Our target is the ferric uptake regulation protein: MRMTEQRRVIARVLDGADDHPDVEELYRRSVEVDPKISISTVYRTVRLFEDIGIIERHDFRDGRSRYETVPEEHHDHLIDLKTGQVIEFHSAEIEALQERIAREHGFRLVDHRLELYGIPLKKGDA

We start from this antibody Fv, its heavy and light chains each numbered sequentially: VH: EVQLVESGGGLVQPGGSLRLSCAASGFTFSYYLMNWVRQAPGKGLEWVGQIRIKSNGYTTHYAESVKGRFTISRDDSKNSLYLQMNSLKTEDTAVYYCARQWNRTGSIDYWGQGTTVTVSS VL: DIVMTQTPLSLSVTPGQPASISCKSSQSLLSRFLLILLNWVLQKPGQSPQRLIYELSVRDSGVPDRFSGSGSGTDFTLKISRVEAEDVGVYYCMQSLSLPTFGQGTKLEIK

Backbone model:
């Protein structure tokens, strides 16, 4: 992958992101640095990073695709249905259960994706 | 024009407290991570700490040398960054700089003029 | 913490001659998005620090092209092809892959 000046800007945005921006937000942040960047350049650059496996595309129920770095350790997602906020978590108990289920059906688990969708609890709810 | 102006420096005795302020203008302050960086007389630059933005929950990070004694805060409605320094030691004597950072891995792109803190008997 | 080590700590150069400053990091500064997050900061006498070079080799606005940054992995170099009197000051390398850390600084003086 050749690292053009515009691809460097998009990489900079993704590298420092602590959230899960969609393409429109990536574009907005990128044009703050270089106003000449087109949204088509953002789409192509994100696709290149996805193809080489350093980001993952997440299609959520709100109809928006969001992108995050591929972690060295696997992270699962809890999505707030009211805001679209994504909370990352990891549970060894869930991982073990997923592996056991796969073995029970005659498979060695290679990978999984788990997305939980919820509504925030009110104070005092259990 | 980006401007960062530190204030609140002065002379304080060991064990004392001091609060530094940094006034920001010329950019949307709430979009930027902010750092404190210090420089002891005749010495190099030492990162002190960082505060992140609202979407990150305003989390703070500190150098080990100041952890537990210094507290960074910000007020986005006043475009202001603060450093509360408690239990001050003579080795805290330095010029303190307010420093802007675009995102988690962005470089520090703008520095203030600094404010001098002297911790002496 | 990522430790940044500069050499030399002091450098005296005849005007018009080249200068070279080395910076080594305790770990790779290559990000997952293929950026090398090594930066150079200059503090001229009596002034606050200012960004000189970021992302290994990108000169900040207004920085003359006689300044160049290079390197890979953990070894980085700032070069000045022809030192001028205005280049006097202390040069710091700084990483931004994680929470910022600085090298010790290299004081550049004119003979």
């Amino acid at each position: 992958m050749r690292m053009t000046e515009q691809r460097r800007v998009i990489a900079r945005v993704l590298d420092g992101a602590d959230d899960h921006p969609d393409v429109e937000e990536l574009y907005r942040r990128s044009v703050e640095v270089d106003p000449k960047i087109s949204i088509s350049t953002v789409y192509r650059t994100v696709r290149l990073f996805e193809d080489i496996g350093i980001i993952e595309r997440h299609d959520f129920r709100d109809g928006r695709s969001r992108y995050e770095t591929v972690p060295e350790e696997h992270h699962d997602h809890l999505i707030d249905l009211k805001t679209g906020q994504v909370i990352e978590f990891h549970s060894a108990e869930i991982e073990a259960l997923q592996e056991r289920i796969a073995r029970e059906h005659g498979f060695r688990l290679v990978d999984h994706r788990l997305e939980l969708y919820g509504i925030p609890l009110k104070k005092g709810d259990a | 024009e980006v401007q960062l102006v530190e204030s609140g420096g002065g002379l304080v005795q060991p064990g004392g407290s001091l609060r530094l302020s940094c006034a920001a203008s010329g950019f949307t302050f709430s979009y930027y991570l902010m750092n404190w960086v210090r420089q002891a007389p005749g010495k190099g630059l030492e990162w002190v700490g960082q505060i992140r933005i609202k979407s990150n929950g305003y989390t703070t990070h500190y150098a080990e040398s100041v952890k537990g004694r210094f507290t960074i805060s910000r007020d986005d409605s006043k475009n202001s960054l603060y450093l509360q320094m408690n239990s001050l030691k003579t080795e805290d004597t330095a010029v303190y700089y307010c420093a802007r950072q675009w995102n988690r891995t962005g470089s520090i792109d703008y520095w203030g003029q600094g404010t001098t803190v002297t911790v002496s008997s | 913490d990522i430790v940044m080590t500069q050499t030399p700590l002091s450098l005296s150069v005849t005007p018009g001659q080249p200068a070279s400053i080395s910076c080594k990091s305790s770990q790779s500064l290559l990000s997952r998005f293929l950026l090398i997050l090594l930066n150079w900061v200059l503090q001229k006498p009596g002034q606050s620090p200012q960004r000189l070079i970021y992302e290994l080799s990108v000169r900040d606005s207004g920085v003359p092209d006689r300044f160049s940054g290079s390197g890979s992995g953990t070894d980085f170099t700032l070069k000045i092809s022809r030192v001028e009197a205005e280049d006097v000051g202390v040069y710091y390398c700084m990483q931004s892959l994680s929470l910022p850390t600085f090298g010790q600084g290299t004081k550049l003086e004119i003979k």

Every structure here is predicted, and every verdict on binding is computed from those structures rather than measured.

## Candidate 1

We begin with G to T at heavy position 106 and V to L at light position 58. In silico, affinity improves over the starting design. In CDR-H3, the glycine has no steady partner, whereas threonine rests against target R12. In CDR-L2, valine only grazes target R8, and the longer leucine packs against it. Covering more of these arginines may help, though we can't divide the credit. Both substitutions enter our baseline, the best design so far.

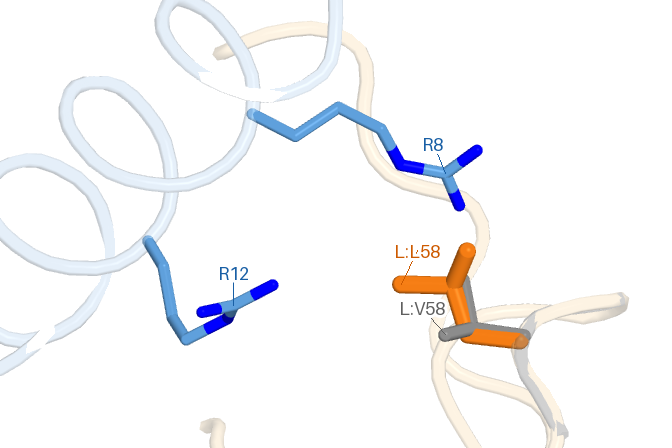
V to L at light 58 near target R8 and R12, with the old binder overlaid on the new pose; the old side chain is gray, the new one orange and the target residues blue. Dashes in these pictures mark polar contacts in a single prediction; the description keeps to bonds found in a majority of the models.

## Candidate 2

Next come R to K at heavy position 104 and S to Q at light position 28. Relative to the baseline, predicted binding deteriorates. In this model the CDR-H3 arginine only skims target residues D15 through D18, while lysine meets target G16 and forms a salt bridge with D18. In CDR-L1, glutamine loses the serine's faint contact with target Y117. That looks like a fair trade, so the contacts don't explain the decline. We keep neither.

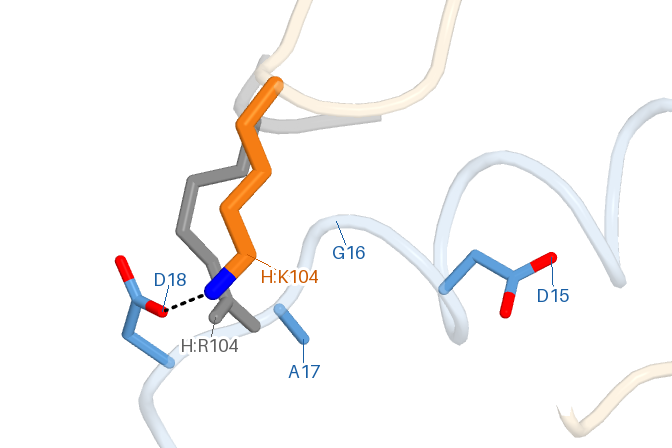
R to K at heavy 104, beside target D15, G16, A17 and D18.

## Candidate 3

Following Y to K at heavy position 31, modelled binding is enhanced. The tyrosine, in CDR-H1, has no consistent contact with the target. Lysine puts a positive charge on a long, flexible arm and pairs it with target E32. This substitution comes alone, so the new salt bridge is the likely reason, and the lysine joins the baseline.

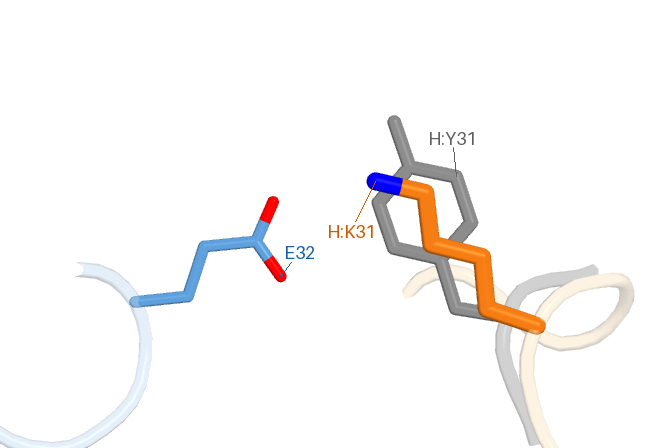
Y to K at heavy 31, with target E32.

## Candidate 4

Now take R to F at light position 32 with L to D at light position 35. The computed call: far worse. In the baseline's CDR-L1, the arginine leans on target T69, and the leucine lies along a target helix at R8, A11 and R12. The candidate can't be placed reliably, so we have no new contacts to read. Aspartate might seem a good neighbour for arginines, but it probably can't replace leucine's nonpolar packing. Either substitution could be responsible, and we drop both.

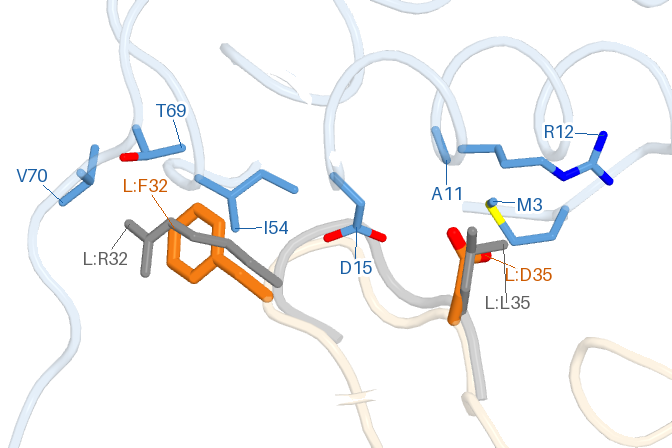
R to F at light 32 and L to D at light 35, overlaid on the baseline pose near target A11, R12, D15 and T69.

## Candidate 5

Here we change E to W at light position 55. In silico, affinity declines steeply. This CDR-L2 glutamate forms a salt bridge with target R12 and a backbone hydrogen bond with target R8. With tryptophan, the prediction finds no convincing arrangement. Presumably a bulky, neutral ring is a poor replacement for a negative charge beside those arginines. The glutamate stays.

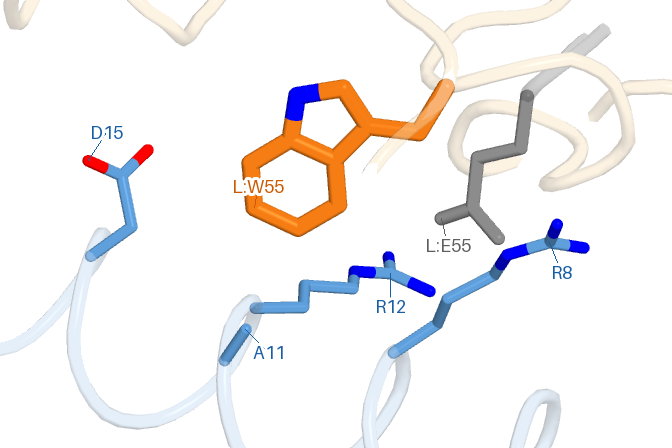
E to W at light 55, with target R8, A11, R12 and D15.

## Candidate 6

For S to R at light position 31 together with L to W at light position 58, expected binding deteriorates sharply. In the baseline, the serine hydrogen-bonds to target D15 and the leucine sits against target R8. Both replacements are much larger, so crowding is plausible, but without a trustworthy pose we can't say where. The baseline stands.

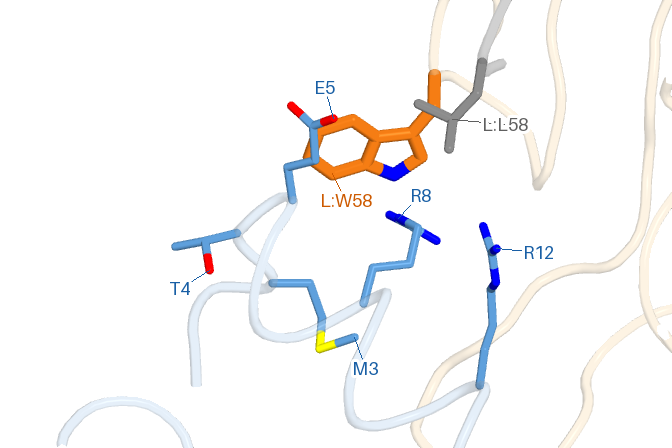
L to W at light 58, near target M3, T4, E5, R8 and R12.

## Candidate 7

Following F to N at light position 33, predicted binding is greatly reduced. Consider what this CDR-L1 phenylalanine touches on the target: A11, L14, D15, F49, I54, I55 and T69. That is a largely hydrophobic patch, assembled from helix, loop and strand. A small, polar asparagine probably can't cover it, and the model no longer settles on a dependable pose. We keep the phenylalanine.

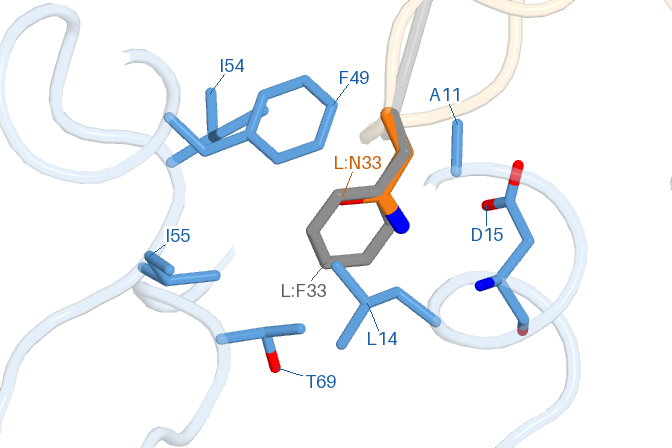
F to N at light 33, overlaid on the baseline pose among target A11, L14, D15, F49, I54, I55 and T69.

## Candidate 8

Next we have F to L at light position 33 and L to W at light position 34. The predicted call: far worse. Leucine keeps most of the phenylalanine's partners but misses target F49. At light 34, the old leucine only brushes target M1, M3 and I52, while tryptophan packs against M1, I52 and I54.

Other contacts shift too. Light L35 loses target R8, heavy T105 moves from target D15 to G16, and heavy W102 picks up target R29. Perhaps leucine underfills the patch, or perhaps tryptophan pushes the loop out of place. Neither goes forward.

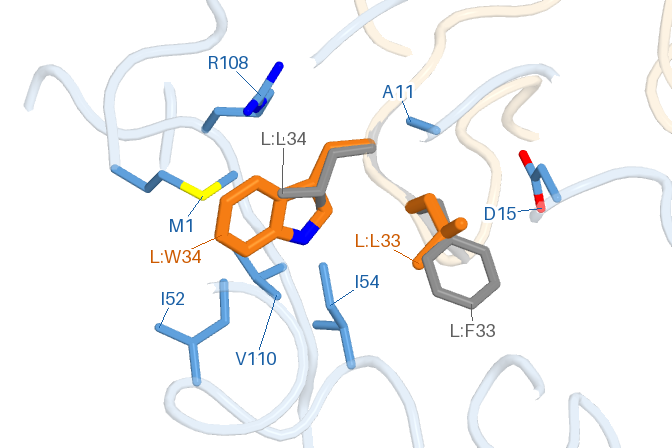
F to L at light 33 and L to W at light 34 near target M1, A11, D15, I52 and I54, with the old binder overlaid on the new pose.

## Candidate 9

This candidate carries R to P at heavy position 104 and S to D at light position 57. In silico, its affinity is on par with the baseline. Proline still touches target G16, but gives up the arginine's salt bridge to target D18 and its hydrogen bond to the backbone of target D15. In CDR-L2, aspartate turns a glancing contact with target R8 into a salt bridge. Meanwhile, light L34 gains target M3 and I54, and light F33 loses target T69. The gains and losses may simply cancel, and the baseline doesn't change.

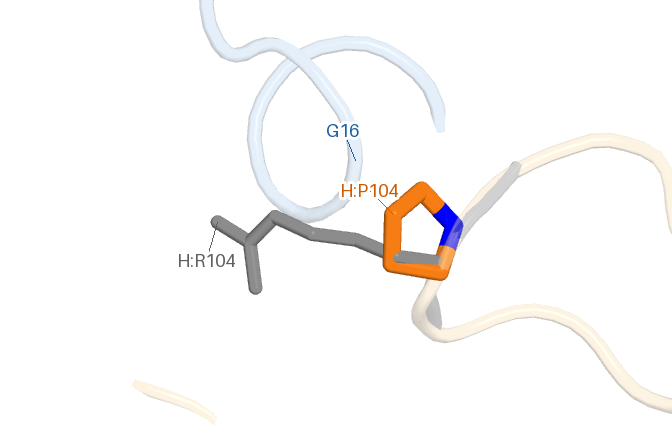
R to P at heavy 104 beside target G16, with the old binder overlaid on the new pose.

## Candidate 10

With F to I at light position 33, modelled binding deteriorates severely, and no reliable pose emerges. Isoleucine is hydrophobic, but it is shorter than phenylalanine and branches close to the backbone. I infer that the patch around target L14, F49 and I55 needs the reach and flat shape of the ring as well as its greasiness. We set this one aside.

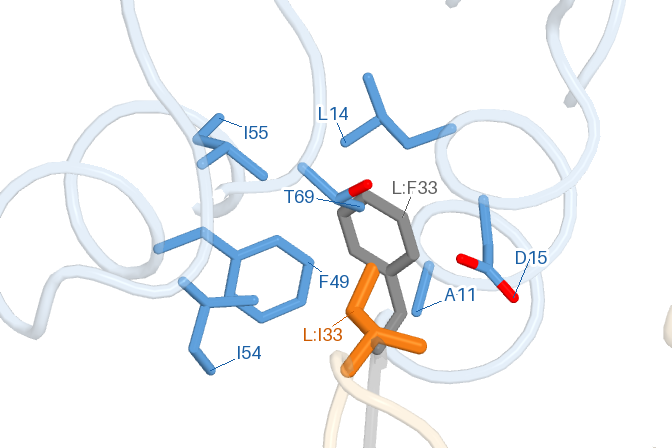
F to I at light 33, among target A11, L14, D15, F49, I54, I55 and T69.

## Candidate 11

Following R to P at heavy position 104 and L to M at light position 58, computed binding is reduced. Proline again keeps target G16 and loses the polar links to D15 and D18. Methionine lies against target R8, as leucine does. Elsewhere, light L34 gains target I54, but light E55 loses its backbone hydrogen bond with target R8. Unlike candidate 9, this one has no new salt bridge to offset its losses, which may explain the difference, although methionine could carry its own cost. We retain the baseline.

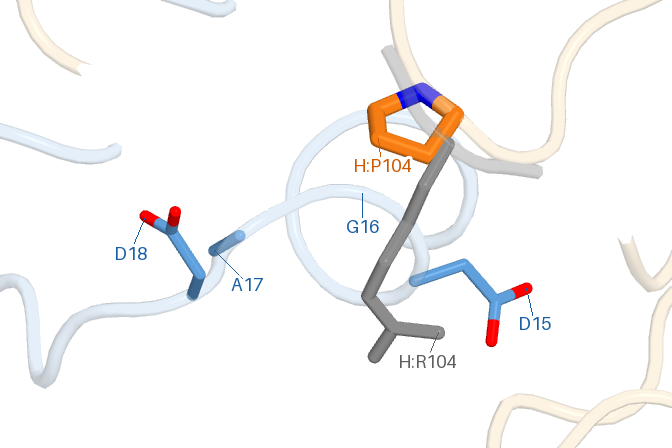
R to P at heavy 104, with target D15, G16, A17 and D18.

## Candidate 12

Now we pair S to H at light position 31 with F to K at light position 33. The computed call: far worse. We remove both the hydroxyl that bonds to target D15 and the ring that covers the hydrophobic patch, and the candidate's placement becomes uncertain. Burying lysine's charge there would probably be costly, though histidine may contribute too. Both are dropped.

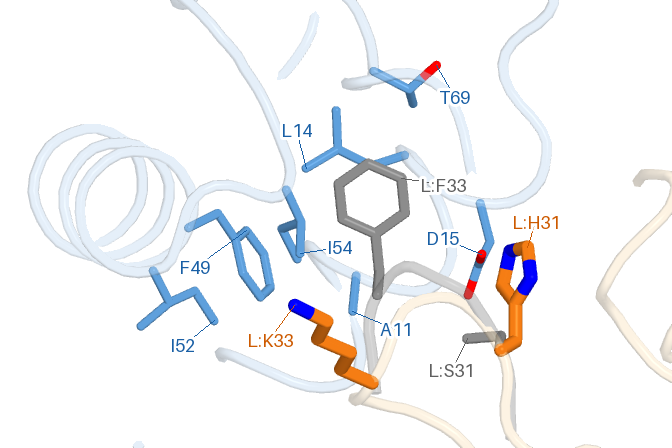
S to H at light 31 and F to K at light 33, overlaid on the baseline pose near target L14, D15, F49 and I54.

## Candidate 13

Here the substitutions are R to N at light position 32 and E to R at light position 55. In silico, affinity falls far below the baseline. The original arginine rests on target T69, and the glutamate pairs with target R12. We get no credible pose for their replacements. Repulsion is a reasonable guess, since light 55 would now bring a positive charge to target R8 and R12, but we can't separate that from the change at light 32. We keep neither.

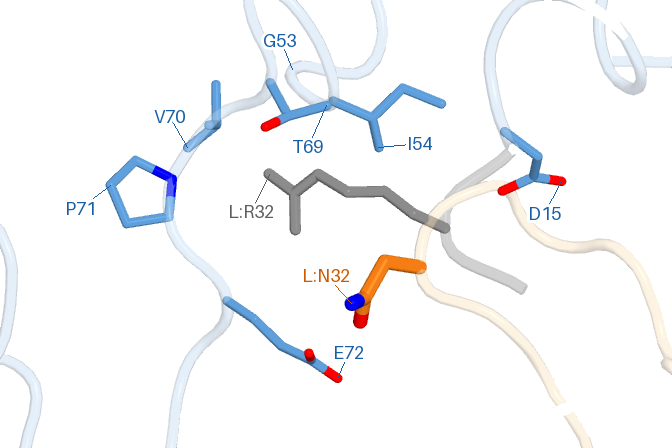
R to N at light 32, overlaid on the baseline pose near target D15, I54, T69 and V70.

## Candidate 14

For I to L at heavy position 108 with L to V at light position 58, predicted binding improves. Heavy 108, in CDR-H3, has no stable target contact with either side chain. Light 58 returns to its starting valine and still packs against target R8. The new contact appears elsewhere, as a backbone hydrogen bond between light F33 and target D15. A subtle shift in how the loops sit could be responsible, but the contacts don't tell us which substitution matters. Both enter the baseline.

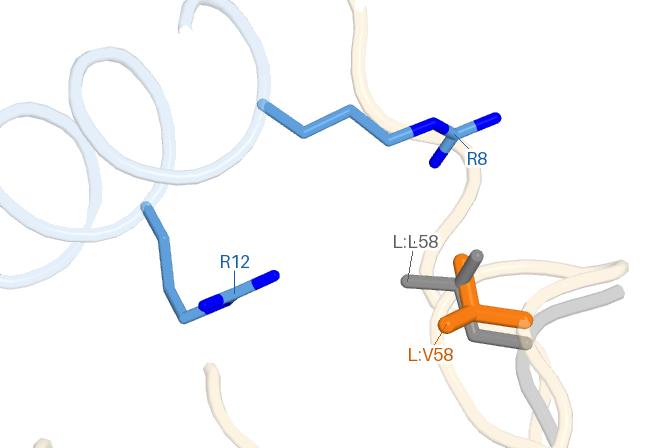
L to V at light 58, with target R8 and R12.

## Candidate 15

Following R to Q at heavy position 104 and Y to W at light position 54, expected binding is reduced. In this baseline, the arginine packs against target G16, hydrogen-bonds to the backbone of A17 and pairs with D18. Neutral glutamine merely grazes G16. At light 54, a framework position, tryptophan makes fuller contact with target R12 than tyrosine does, while light R32 loses its hydrogen bond to target T69. The lost polar contacts seem to outweigh the added packing, and the baseline holds.

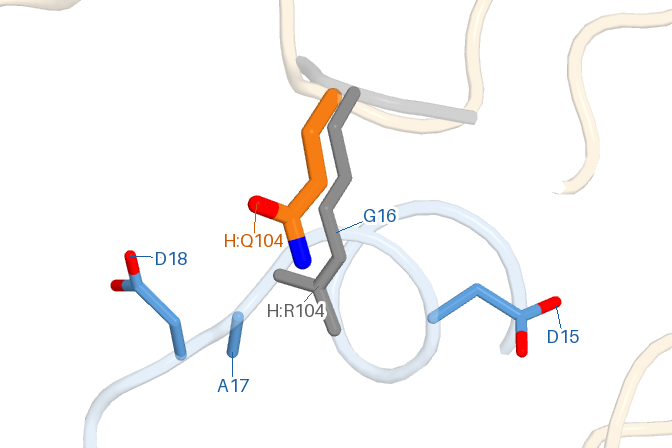
R to Q at heavy 104, beside target D15, G16, A17 and D18.

## What this target wants

The best design overall is candidate 14: VH: EVQLVESGGGLVQPGGSLRLSCAASGFTFSKYLMNWVRQAPGKGLEWVGQIRIKSNGYTTHYAESVKGRFTISRDDSKNSLYLQMNSLKTEDTAVYYCARQWNRTTSLDYWGQGTTVTVSS VL: DIVMTQTPLSLSVTPGQPASISCKSSQSLLSRFLLILLNWVLQKPGQSPQRLIYELSVRDSGVPDRFSGSGSGTDFTLKISRVEAEDVGVYYCMQSLSLPTFGQGTKLEIK

It is predicted to bind far better than the start, with moderate confidence in the modelled interface. Its net substitutions are all in the heavy chain: Y to K at position 31, G to T at position 106 and I to L at position 108.

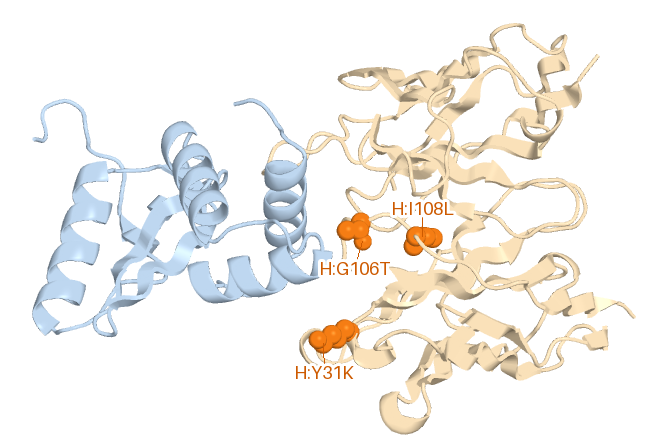
The whole final complex, with the target pale blue, the binder pale orange and the side chains that differ from the start as orange spheres.

So what do the predictions favor? They favor phenylalanine at light 33, covering the hydrophobic patch around target F49, and glutamate at light 55, facing target R8 and R12. Around those arginines, the best model packs light L35 and V58 and heavy W102 and T106, while heavy N103 hydrogen-bonds to the backbone of target R12.

They also favor partners for the target's acidic residues: lysine at heavy 31 for E32, serine at light 31 for D15, and arginine at heavy 104 for D18. Of these, only the lysine is tested alone, and the arginine appears replaceable when aspartate at light 57 comes with the change.

The predictions argue against polar or smaller aliphatic side chains at light 33, and against bulk or positive charge at light 55. More tentatively, because the evidence comes from paired substitutions, they disfavor an acid at light 35 and large side chains at light 31, 34 and 58.